User: What is the target?

Model: It is a DUF222 domain-containing protein from Acidimicrobiales, possibly just one domain of it. The site is mostly helical, with a hydrophobic patch bordered by polar and charged side chains.

User: The binder is a nanobody, numbered sequentially along its chain.

Target: MLSFERRMATAMIGTDDEQVRRDVVAFVDGSLAAMPEVLRFGIASIGIGADAWDRARHLGRPGEAEATLAWIEDHPIGLVRQWARAIRSLVLFAENEMLEASAASSLG

Starting nanobody: EVQLVESGGGLVQAGGSLRLSCAASGSIADAFYIGWYRQAPGKQRVVVASIIPFGFPLYSNSVKGRFTISRDNAKNTVYLQMNSLKPEDTAVYYCWLMESPYLNYWGQGTQVTVSS

Predicted structure:
């Protein structure tokens, strides 16, 4: 998982539960690793380009994670928007699994 | 407003197969998130499978290798092929579509019953 991918996925997580946050990031990392090589390369390439663009807008430094997230989700280039939606979909799937699993365990 | 109608549920013996369909009243090509959830008697509604952007499928651990999600954008339809069914797969299966982070839709559900 590339650092920009981790930074954006982390910004998307809606819970403060540290264990859930770690488990969500691990799910996203594992899901990206399980993708066919062509798809993984495509997703990585879009993210590298977006990260480079974000750094160019901030004199070589990464922007604020939440501001960068808003910028890529509303980006005029459709592939950049689809990249953000793909990462968010991974996060949402993981959150639904982890939060529901946690609630079921606590019923003991 | 998007309407979702599930079909293909029924009674099947363990080891059998079913194919669920979810017909949408509008285009699913721009859907943010689309997938299947299920609710077993007395349990919470849980995620089963999803298709994310770029067409990558996600599956819960309980169905990996047995279920296959797919979609046909021309027909605005999402499918769930369920193979090697087990009694624990017995549930009401719901189609779910997220058009944006704040706008989502559920179907009415279709009953799947797997007898041992």
């Amino acid at each position: 998982m590339l650092s920009f991918e981790r930074r954006m996925a982390t910004a998307m997580i809606g819970t403060d539960d540290e264990q859930v946050r770690r488990d969500v990031v691990a799910f996203v990392d594992g899901s990206l690793a399980a993708m066919p090589e062509v798809l993984r390369f495509g997703i990585a390439s879009i993210g590298i380009g977006a990260d480079a663009w974000d750094r160019a807008r901030h004199l070589g430094r990464p922007g604020e994670a939440e501001a960068t997230l808003a910028w890529i989700e509303d980006h005029p280039i459709g592939l950049v928007r689809q990249w953000a939606r793909a990462i968010r979909s991974l996060v949402l799937f993981a959150e639904n699994e982890m939060l529901e699993a946690s609630a079921a365990s606590s019923l003991g | 407003e998007v309407q979702l109608v599930e079909s293909g549920g029924g009674l099947v013996q363990a080891g059998g197969s079913l194919r669920l369909s979810c017909a949408a009243s509008g285009s699913i090509a721009d859907a943010f998130y689309i997938g299947w959830y299920r609710q077993a008697p007395g349990k919470q509604r849980v995620v089963v499978a999803s298709i994310i952007p770029f067409g990558f499928p996600l599956y819960s651990n309980s169905v990996k290798g047995r279920f296959t999600i797919s979609r046909d954008n021309a027909k605005n339809t999402v499918y769930l092929q369920m193979n090697s069914l087990k009694p624990e797969d017995t549930a009401v299966y719901y189609c779910w579509l997220m058009e944006s982070p704040y706008l989502n839709y559920w179907g009415q559900g279709t009953q799947v019953t797997v007898s041992s």

How should I read the comparisons?

Model: Each mutant is built from the best design so far, the reference, and compared with it. All structures and binding effects are computed, not measured, and may be mistaken.

User: The first mutant has lysine in place of Tyr33 and threonine in place of Phe54. In CDR1, Tyr33 touches the target's Ser89, Leu92 and Phe93; in CDR2, Phe54 sits among its Leu39, Ile43, Leu79, Gln82, Trp83 and Ala86. How does modelled binding compare?

Model: It is predicted to be far worse, with no reliable pose. Both swaps strip aromatic rings from largely hydrophobic surroundings, so either could be responsible.

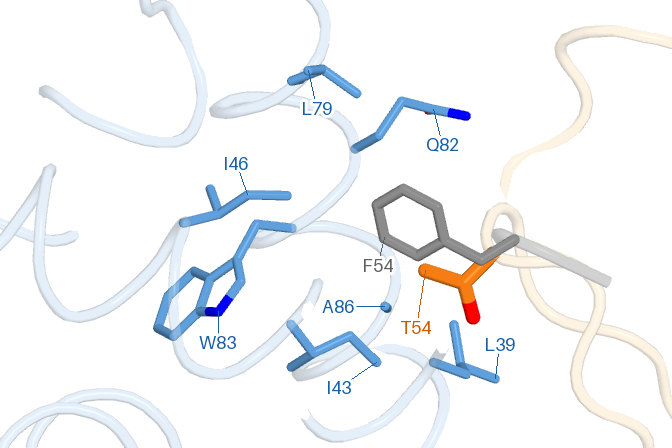
Threonine in place of Phe54, laid onto the reference pose near the target's Leu39, Ile43 and Trp83, with the old side chain gray, the new orange and target residues blue. Here and below, any dashes link polar atoms that lie close in one sampled model; some don't hold up in repeat predictions, and the text doesn't count them.

User: Next is leucine in place of Met98 and glycine in place of Asn104, both in CDR3. Met98 meets the target's Leu92, while Asn104 has no stable contact. True or false: computed binding suffers.

Model: False; predicted binding is about the same, and the reference stays. Neither new residue holds the target, and the binder's Tyr33 loses Leu92 and Phe93. Met98's contact seems dispensable.

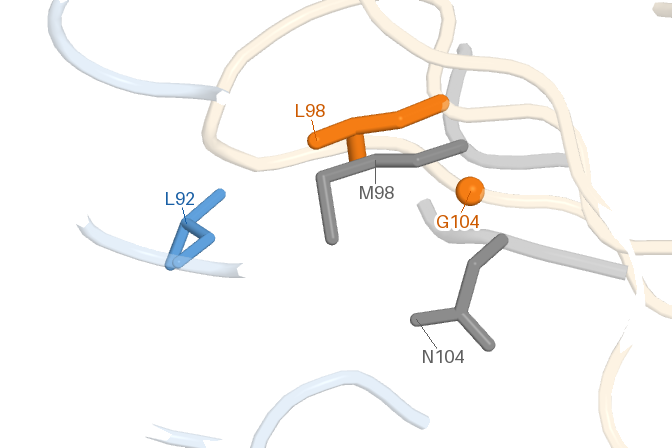
Leucine in place of Met98 and glycine in place of Asn104, with the target's Leu92.

User: Is it expected to bind better with isoleucine in place of Phe32 and glutamine in place of Leu58? Phe32 lies against the target's Arg85, Arg88 and Leu92, its backbone hydrogen-bonding to Ser89. Leu58 touches Leu90 and Phe93.

Model: No, the prediction is far worse, and the placement is uncertain. Losing a flat ring beside arginines could hurt, as could putting an amide on hydrophobic surface.

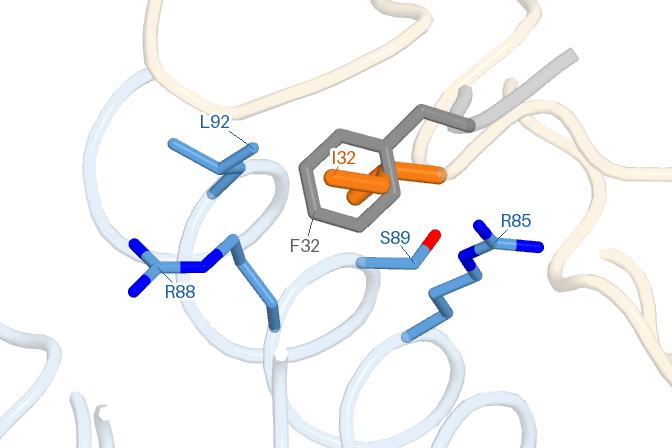
Isoleucine in place of Phe32, near the target's Arg85, Arg88 and Leu92.

User: Consider glycine in place of Ser50, which rests on the target's Phe93, and tyrosine in place of Phe54, from the hydrophobic pocket around Leu39 and Trp83. Is that expected to mature affinity?

Model: No, it sharply erodes predicted affinity. Gly50 only grazes Phe93, and Tyr54 keeps Leu39, Ile43 and Ala86 but loses Leu79, Gln82 and Trp83. The pocket may not accommodate a hydroxyl, though glycine could also loosen CDR2.

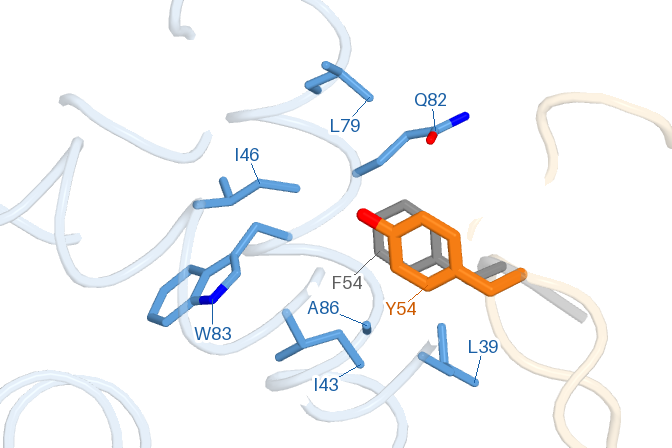
Tyrosine in place of Phe54, among the target's Leu39, Ile43 and Trp83.

User: Take alanine in place of Ile52, which touches the target's Ser89 and Leu90, and tryptophan in place of Phe56, which covers Met35, Pro36 and Leu39. Is computed affinity gained or lost?

Model: Much is lost in the prediction, and no dependable pose emerges. Alanine may leave a cavity, while tryptophan may crowd its neighbors.

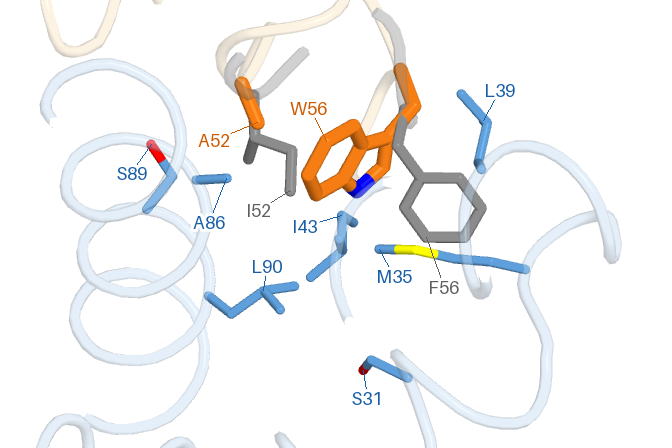
Alanine in place of Ile52 and tryptophan in place of Phe56, near the target's Met35, Leu39 and Leu90.

User: How does predicted binding compare with tryptophan in place of Ile52 and methionine in place of Tyr59? Ile52 lies on the target's Ser89 and Leu90; Tyr59 just brushes Phe93.

Model: It is expected to be far worse, again without a trustworthy pose. Mutants that shrink or enlarge residue 52 both fare badly, suggesting a snug fit, although each carries another swap.

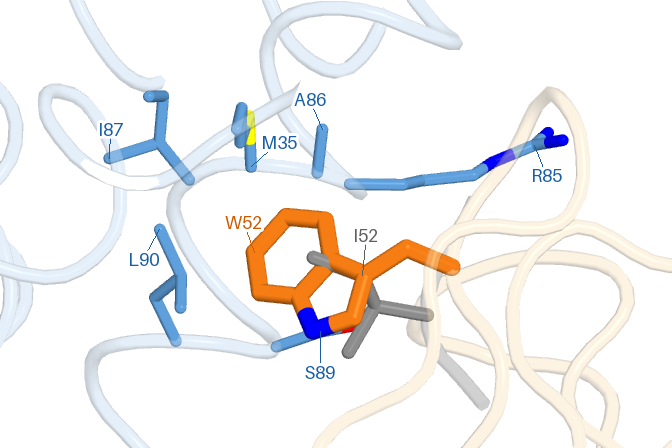
Tryptophan in place of Ile52, near the target's Ala86, Ser89 and Leu90.

User: Now leucine in place of Ile34 in CDR1 and aspartate in place of Gly55 in CDR2. Neither original steadily touches the target. True or false: modelled binding suffers.

Model: False; it is predicted to bind better, and becomes the reference with both swaps. Neither new residue makes steady contact. In the binder's framework, Val47 gains packing and a backbone hydrogen bond with the target's Asn96, and Ser62 hydrogen-bonds to Glu100. The binder's Phe32 loses Arg88 and its bond to Ser89, and Tyr33 loses Leu92. An indirect change in loop shape is plausible, but contacts alone don't explain the gain.

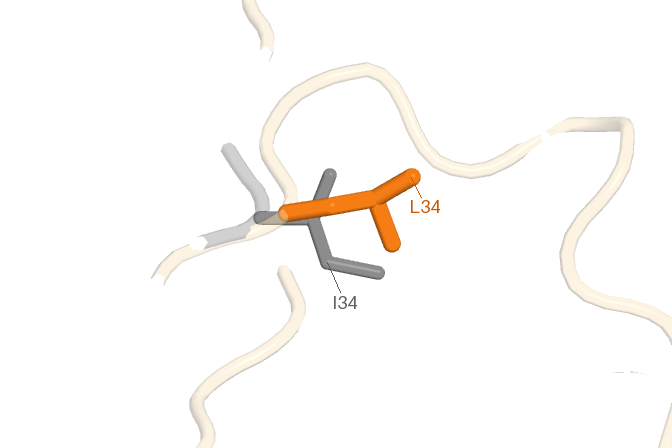
Leucine in place of Ile34, with no target residue close enough to draw.

User: Is it predicted to bind better with leucine in place of Phe32 and phenylalanine in place of Pro101? Phe32 now rests on the target's Arg85, which Pro101 in CDR3 only skims.

Model: No, far worse by prediction. Leu32 keeps Arg85 and Phe101 reaches Glu73 and Arg88, but the framework's hydrogen bonds to Asn96 and Glu100 vanish. The new contacts may come at the cost of tilting the binder.

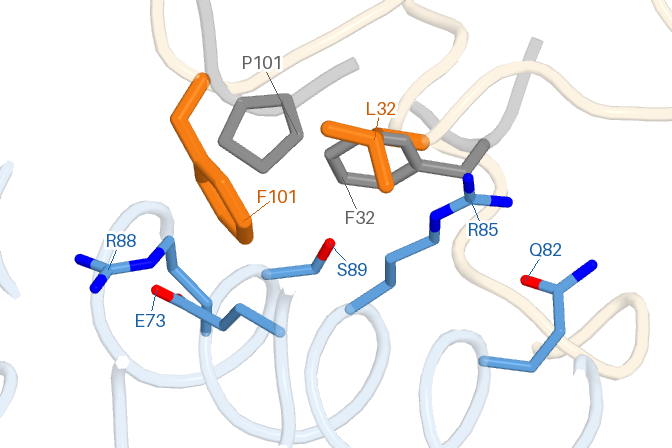
Leucine in place of Phe32 and phenylalanine in place of Pro101, near the target's Glu73, Arg85 and Arg88.

User: Would aspartate in place of Ser50 and isoleucine in place of Leu58 be expected to mature affinity? Both originals touch the target's Phe93, and Leu58 also meets Leu90.

Model: No, computed affinity falls steeply. Those contacts persist, though the binder's Ser62 loses its bond to Glu100. Burying a charge against an aromatic ring is probably costly, and isoleucine's branching may fit less well.

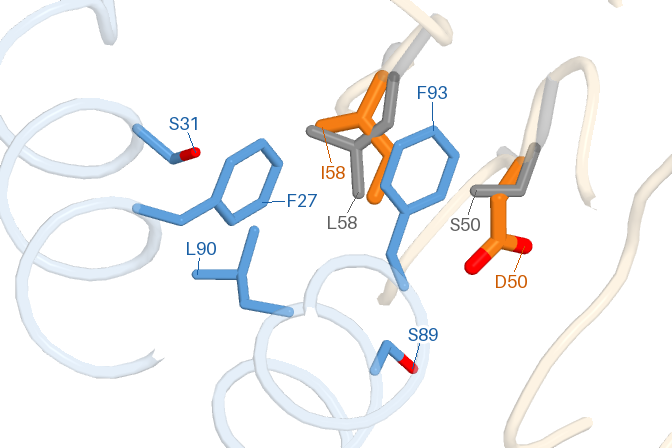
Aspartate in place of Ser50 and isoleucine in place of Leu58, near the target's Leu90 and Phe93.

User: Try serine in place of Pro53, which touches the target's Arg85 and Ala86, and leucine in place of Phe54, now against Leu39, Ile43, Gln82 and Ala86. Gain or loss?

Model: A large predicted loss, with no settled pose. Proline may hold the loop in shape, and leucine may underfill the pocket.

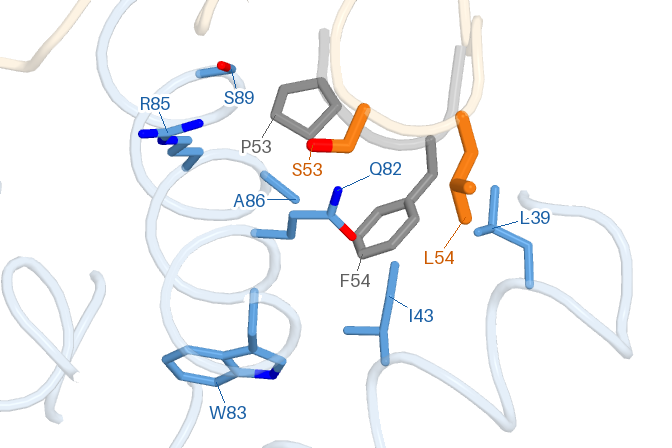
Serine in place of Pro53 and leucine in place of Phe54, near the target's Leu39, Trp83 and Ala86.

User: How does computed binding compare with leucine in place of Pro53 and isoleucine in place of Leu58? Pro53 sits on the target's Arg85 and Ala86, Leu58 on Leu90 and Phe93.

Model: It is modelled as far worse. Ile58 keeps its partners and adds Phe27, but Leu53 shifts to Gln82, and the binder's Phe54 loses Ala86. That fits proline positioning its neighbor, although Ile58 appears in another poor mutant too.

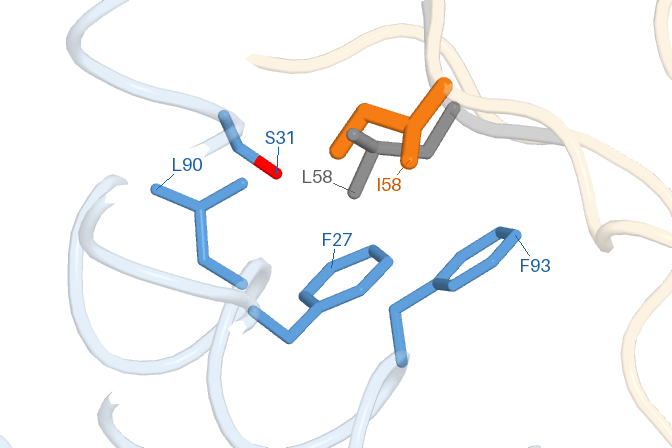
Isoleucine in place of Leu58, near the target's Phe27, Leu90 and Phe93.

User: Next is asparagine in place of Tyr33, now touching the target's Ser89, and leucine in place of Phe54, in its pocket by Leu39 and Ile43. True or false: modelled binding suffers.

Model: True, it is predicted to bind far less well. Asn33 hydrogen-bonds to Ser89, but Leu54 retains only Leu39. A new polar contact apparently cannot replace the lost aromatic packing.

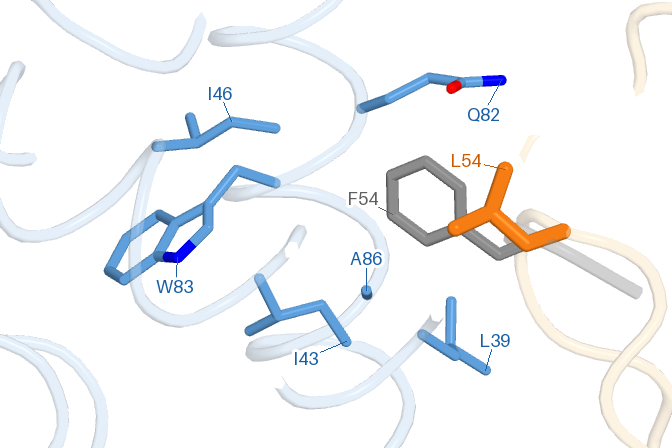
Leucine in place of Phe54, near the target's Leu39, Ile43 and Ala86.

User: Is it expected to bind better with glutamine in place of Phe32, which lies on the target's Arg85, and phenylalanine in place of Ser50, which lies on Phe93?

Model: No, predicted binding is much worse. Gln32 hardly reaches Gln82, Phe50 meets Leu92 and Phe93, and the binder's Tyr33 picks up Arg85 and Arg88. The framework's bonds to Asn96 and Glu100 disappear, perhaps because the extra bulk pries that side away.

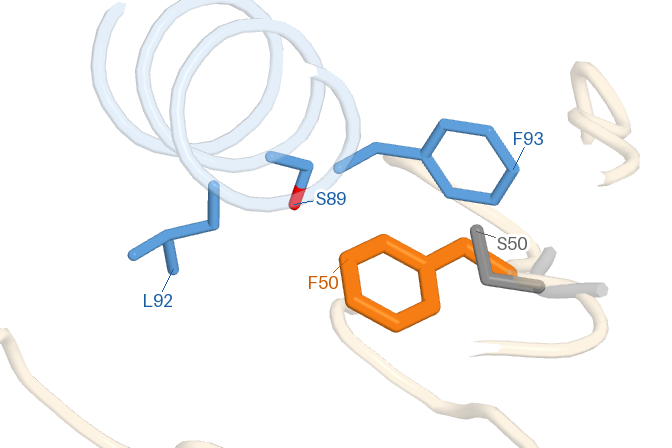
Phenylalanine in place of Ser50, near the target's Ser89, Leu92 and Phe93.

User: Would asparagine in place of Ile52 and proline in place of Leu58 be predicted to mature affinity? Both originals touch the target's Leu90, with Ile52 also on Ser89 and Leu58 on Phe93.

Model: No, expected affinity drops sharply, and the pose is unresolved. Both swaps probably weaken the hydrophobic cover over Leu90, and proline may distort the strand.

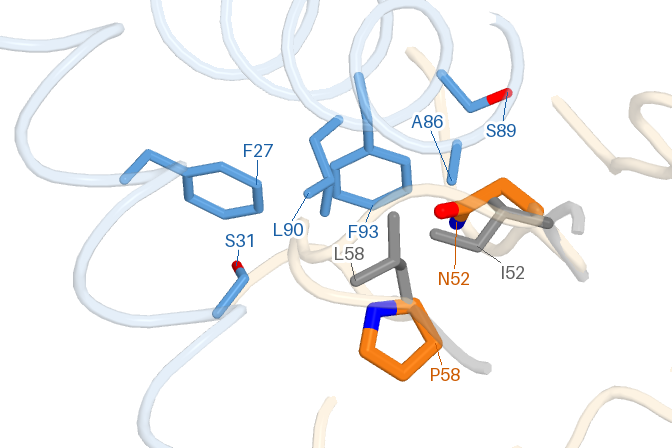
Asparagine in place of Ile52 and proline in place of Leu58, laid onto the reference pose near the target's Leu90 and Phe93.

User: Take proline in place of Met98, which now just grazes the target's Leu92, and glycine in place of Leu103, which has no lasting contact. Gain or loss?

Model: It loses predicted affinity. Neither new residue engages the target, and the binder's Val47 loses its hydrogen bond to Asn96. With so little direct contact at stake, an altered CDR3 shape may be the cause.

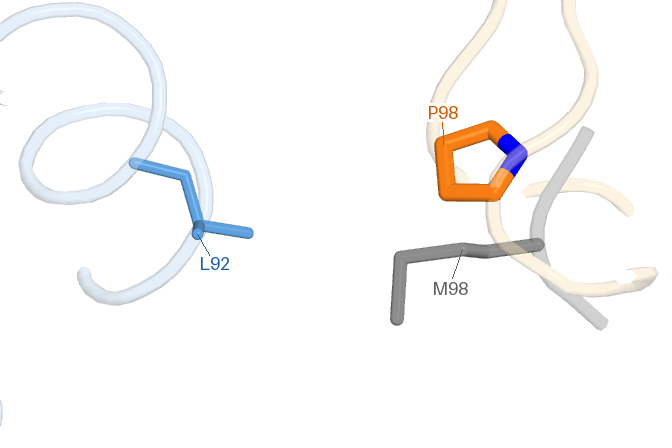
Proline in place of Met98, with the target's Leu92.

User: How does modelled binding compare with leucine in place of Phe56 and threonine in place of Ser100? Phe56 covers the target's Met35 and Leu39; Ser100 faintly touches Arg85.

Model: The prediction is far worse. Leu56 keeps both partners, Thr100 has no steady contact, and the binder's Val47 loses its bond to Asn96. A flat ring may cover this patch better, but the contacts hardly explain so large a drop.

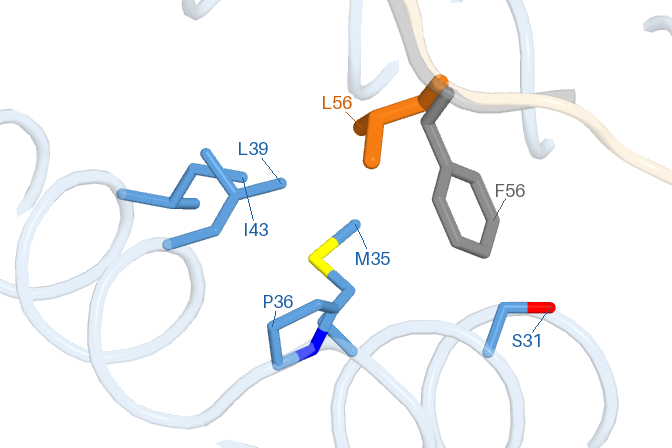
Leucine in place of Phe56, near the target's Met35, Pro36 and Leu39.

User: Now tyrosine in place of Phe56, on the target's Met35 and Leu39, and leucine in place of Met98, at the fringe of Leu92. True or false: computed binding suffers.

Model: False; predicted binding improves, and both swaps enter the reference. Tyr56 and Leu98 keep the old contacts, and the binder's Tyr33 regains Phe93. Leu98 appeared earlier in a neutral mutant, which hints at Tyr56, a similar ring with a hydroxyl that may face water. Neither swap is tested alone, however.

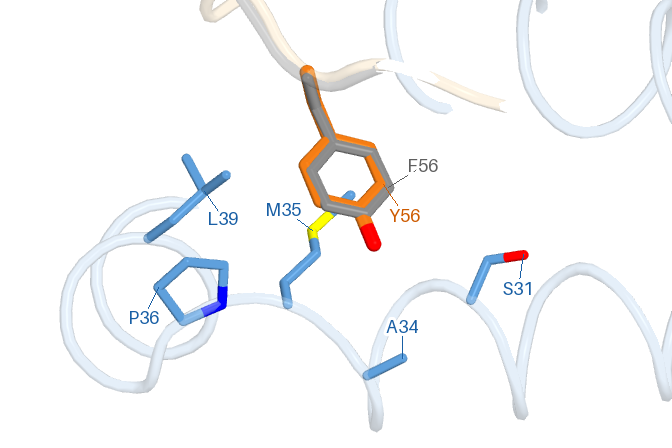
Tyrosine in place of Phe56, near the target's Met35, Pro36 and Leu39.

User: Which design is best overall?

Model: That one, carrying Leu34, Asp55, Tyr56 and Leu98. It is predicted to bind far better than the starting nanobody, with a confidently modelled interface.

Final nanobody: EVQLVESGGGLVQAGGSLRLSCAASGSIADAFYLGWYRQAPGKQRVVVASIIPFDYPLYSNSVKGRFTISRDNAKNTVYLQMNSLKPEDTAVYYCWLLESPYLNYWGQGTQVTVSS

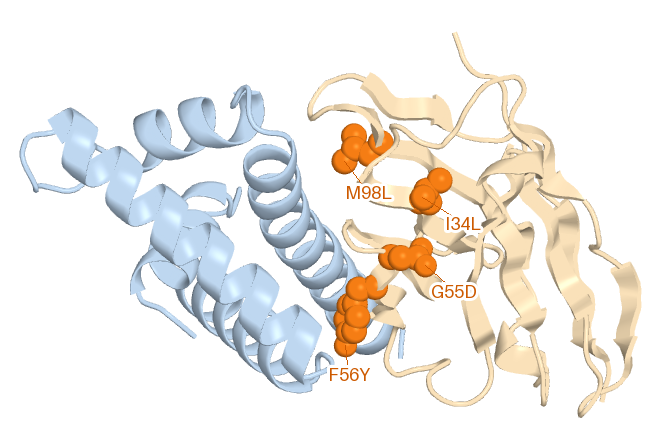
The final complex, with the target pale blue, the binder pale orange and side chains that differ from the start as orange spheres.

User: What does this target want from a binder?

Model: The predictions favor a closely fitted, hydrophobic CDR2. The binder's Phe54 fills the pocket formed by the target's Leu39, Ile43, Trp83 and Ala86, with Pro53 beside it. Ile52 and Leu58 cover Leu90, small Ser50 meets Phe93, and a ring at 56, tyrosine in the best design, covers Met35 and Leu39. In CDR1, aromatic Phe32 lies on Arg85 and Tyr33 on Ser89, Leu92 and Phe93, while framework Val47 packs and hydrogen-bonds with Asn96.

They disfavor replacing Phe54 or Pro53, resizing Ile52, putting charge or bulk at 50, and trading hydrophobic packing for polar side chains. Because the swaps come in pairs, each preference is an inference. The predicted gains come from mutants that keep this core's chemistry and adjust residues around it.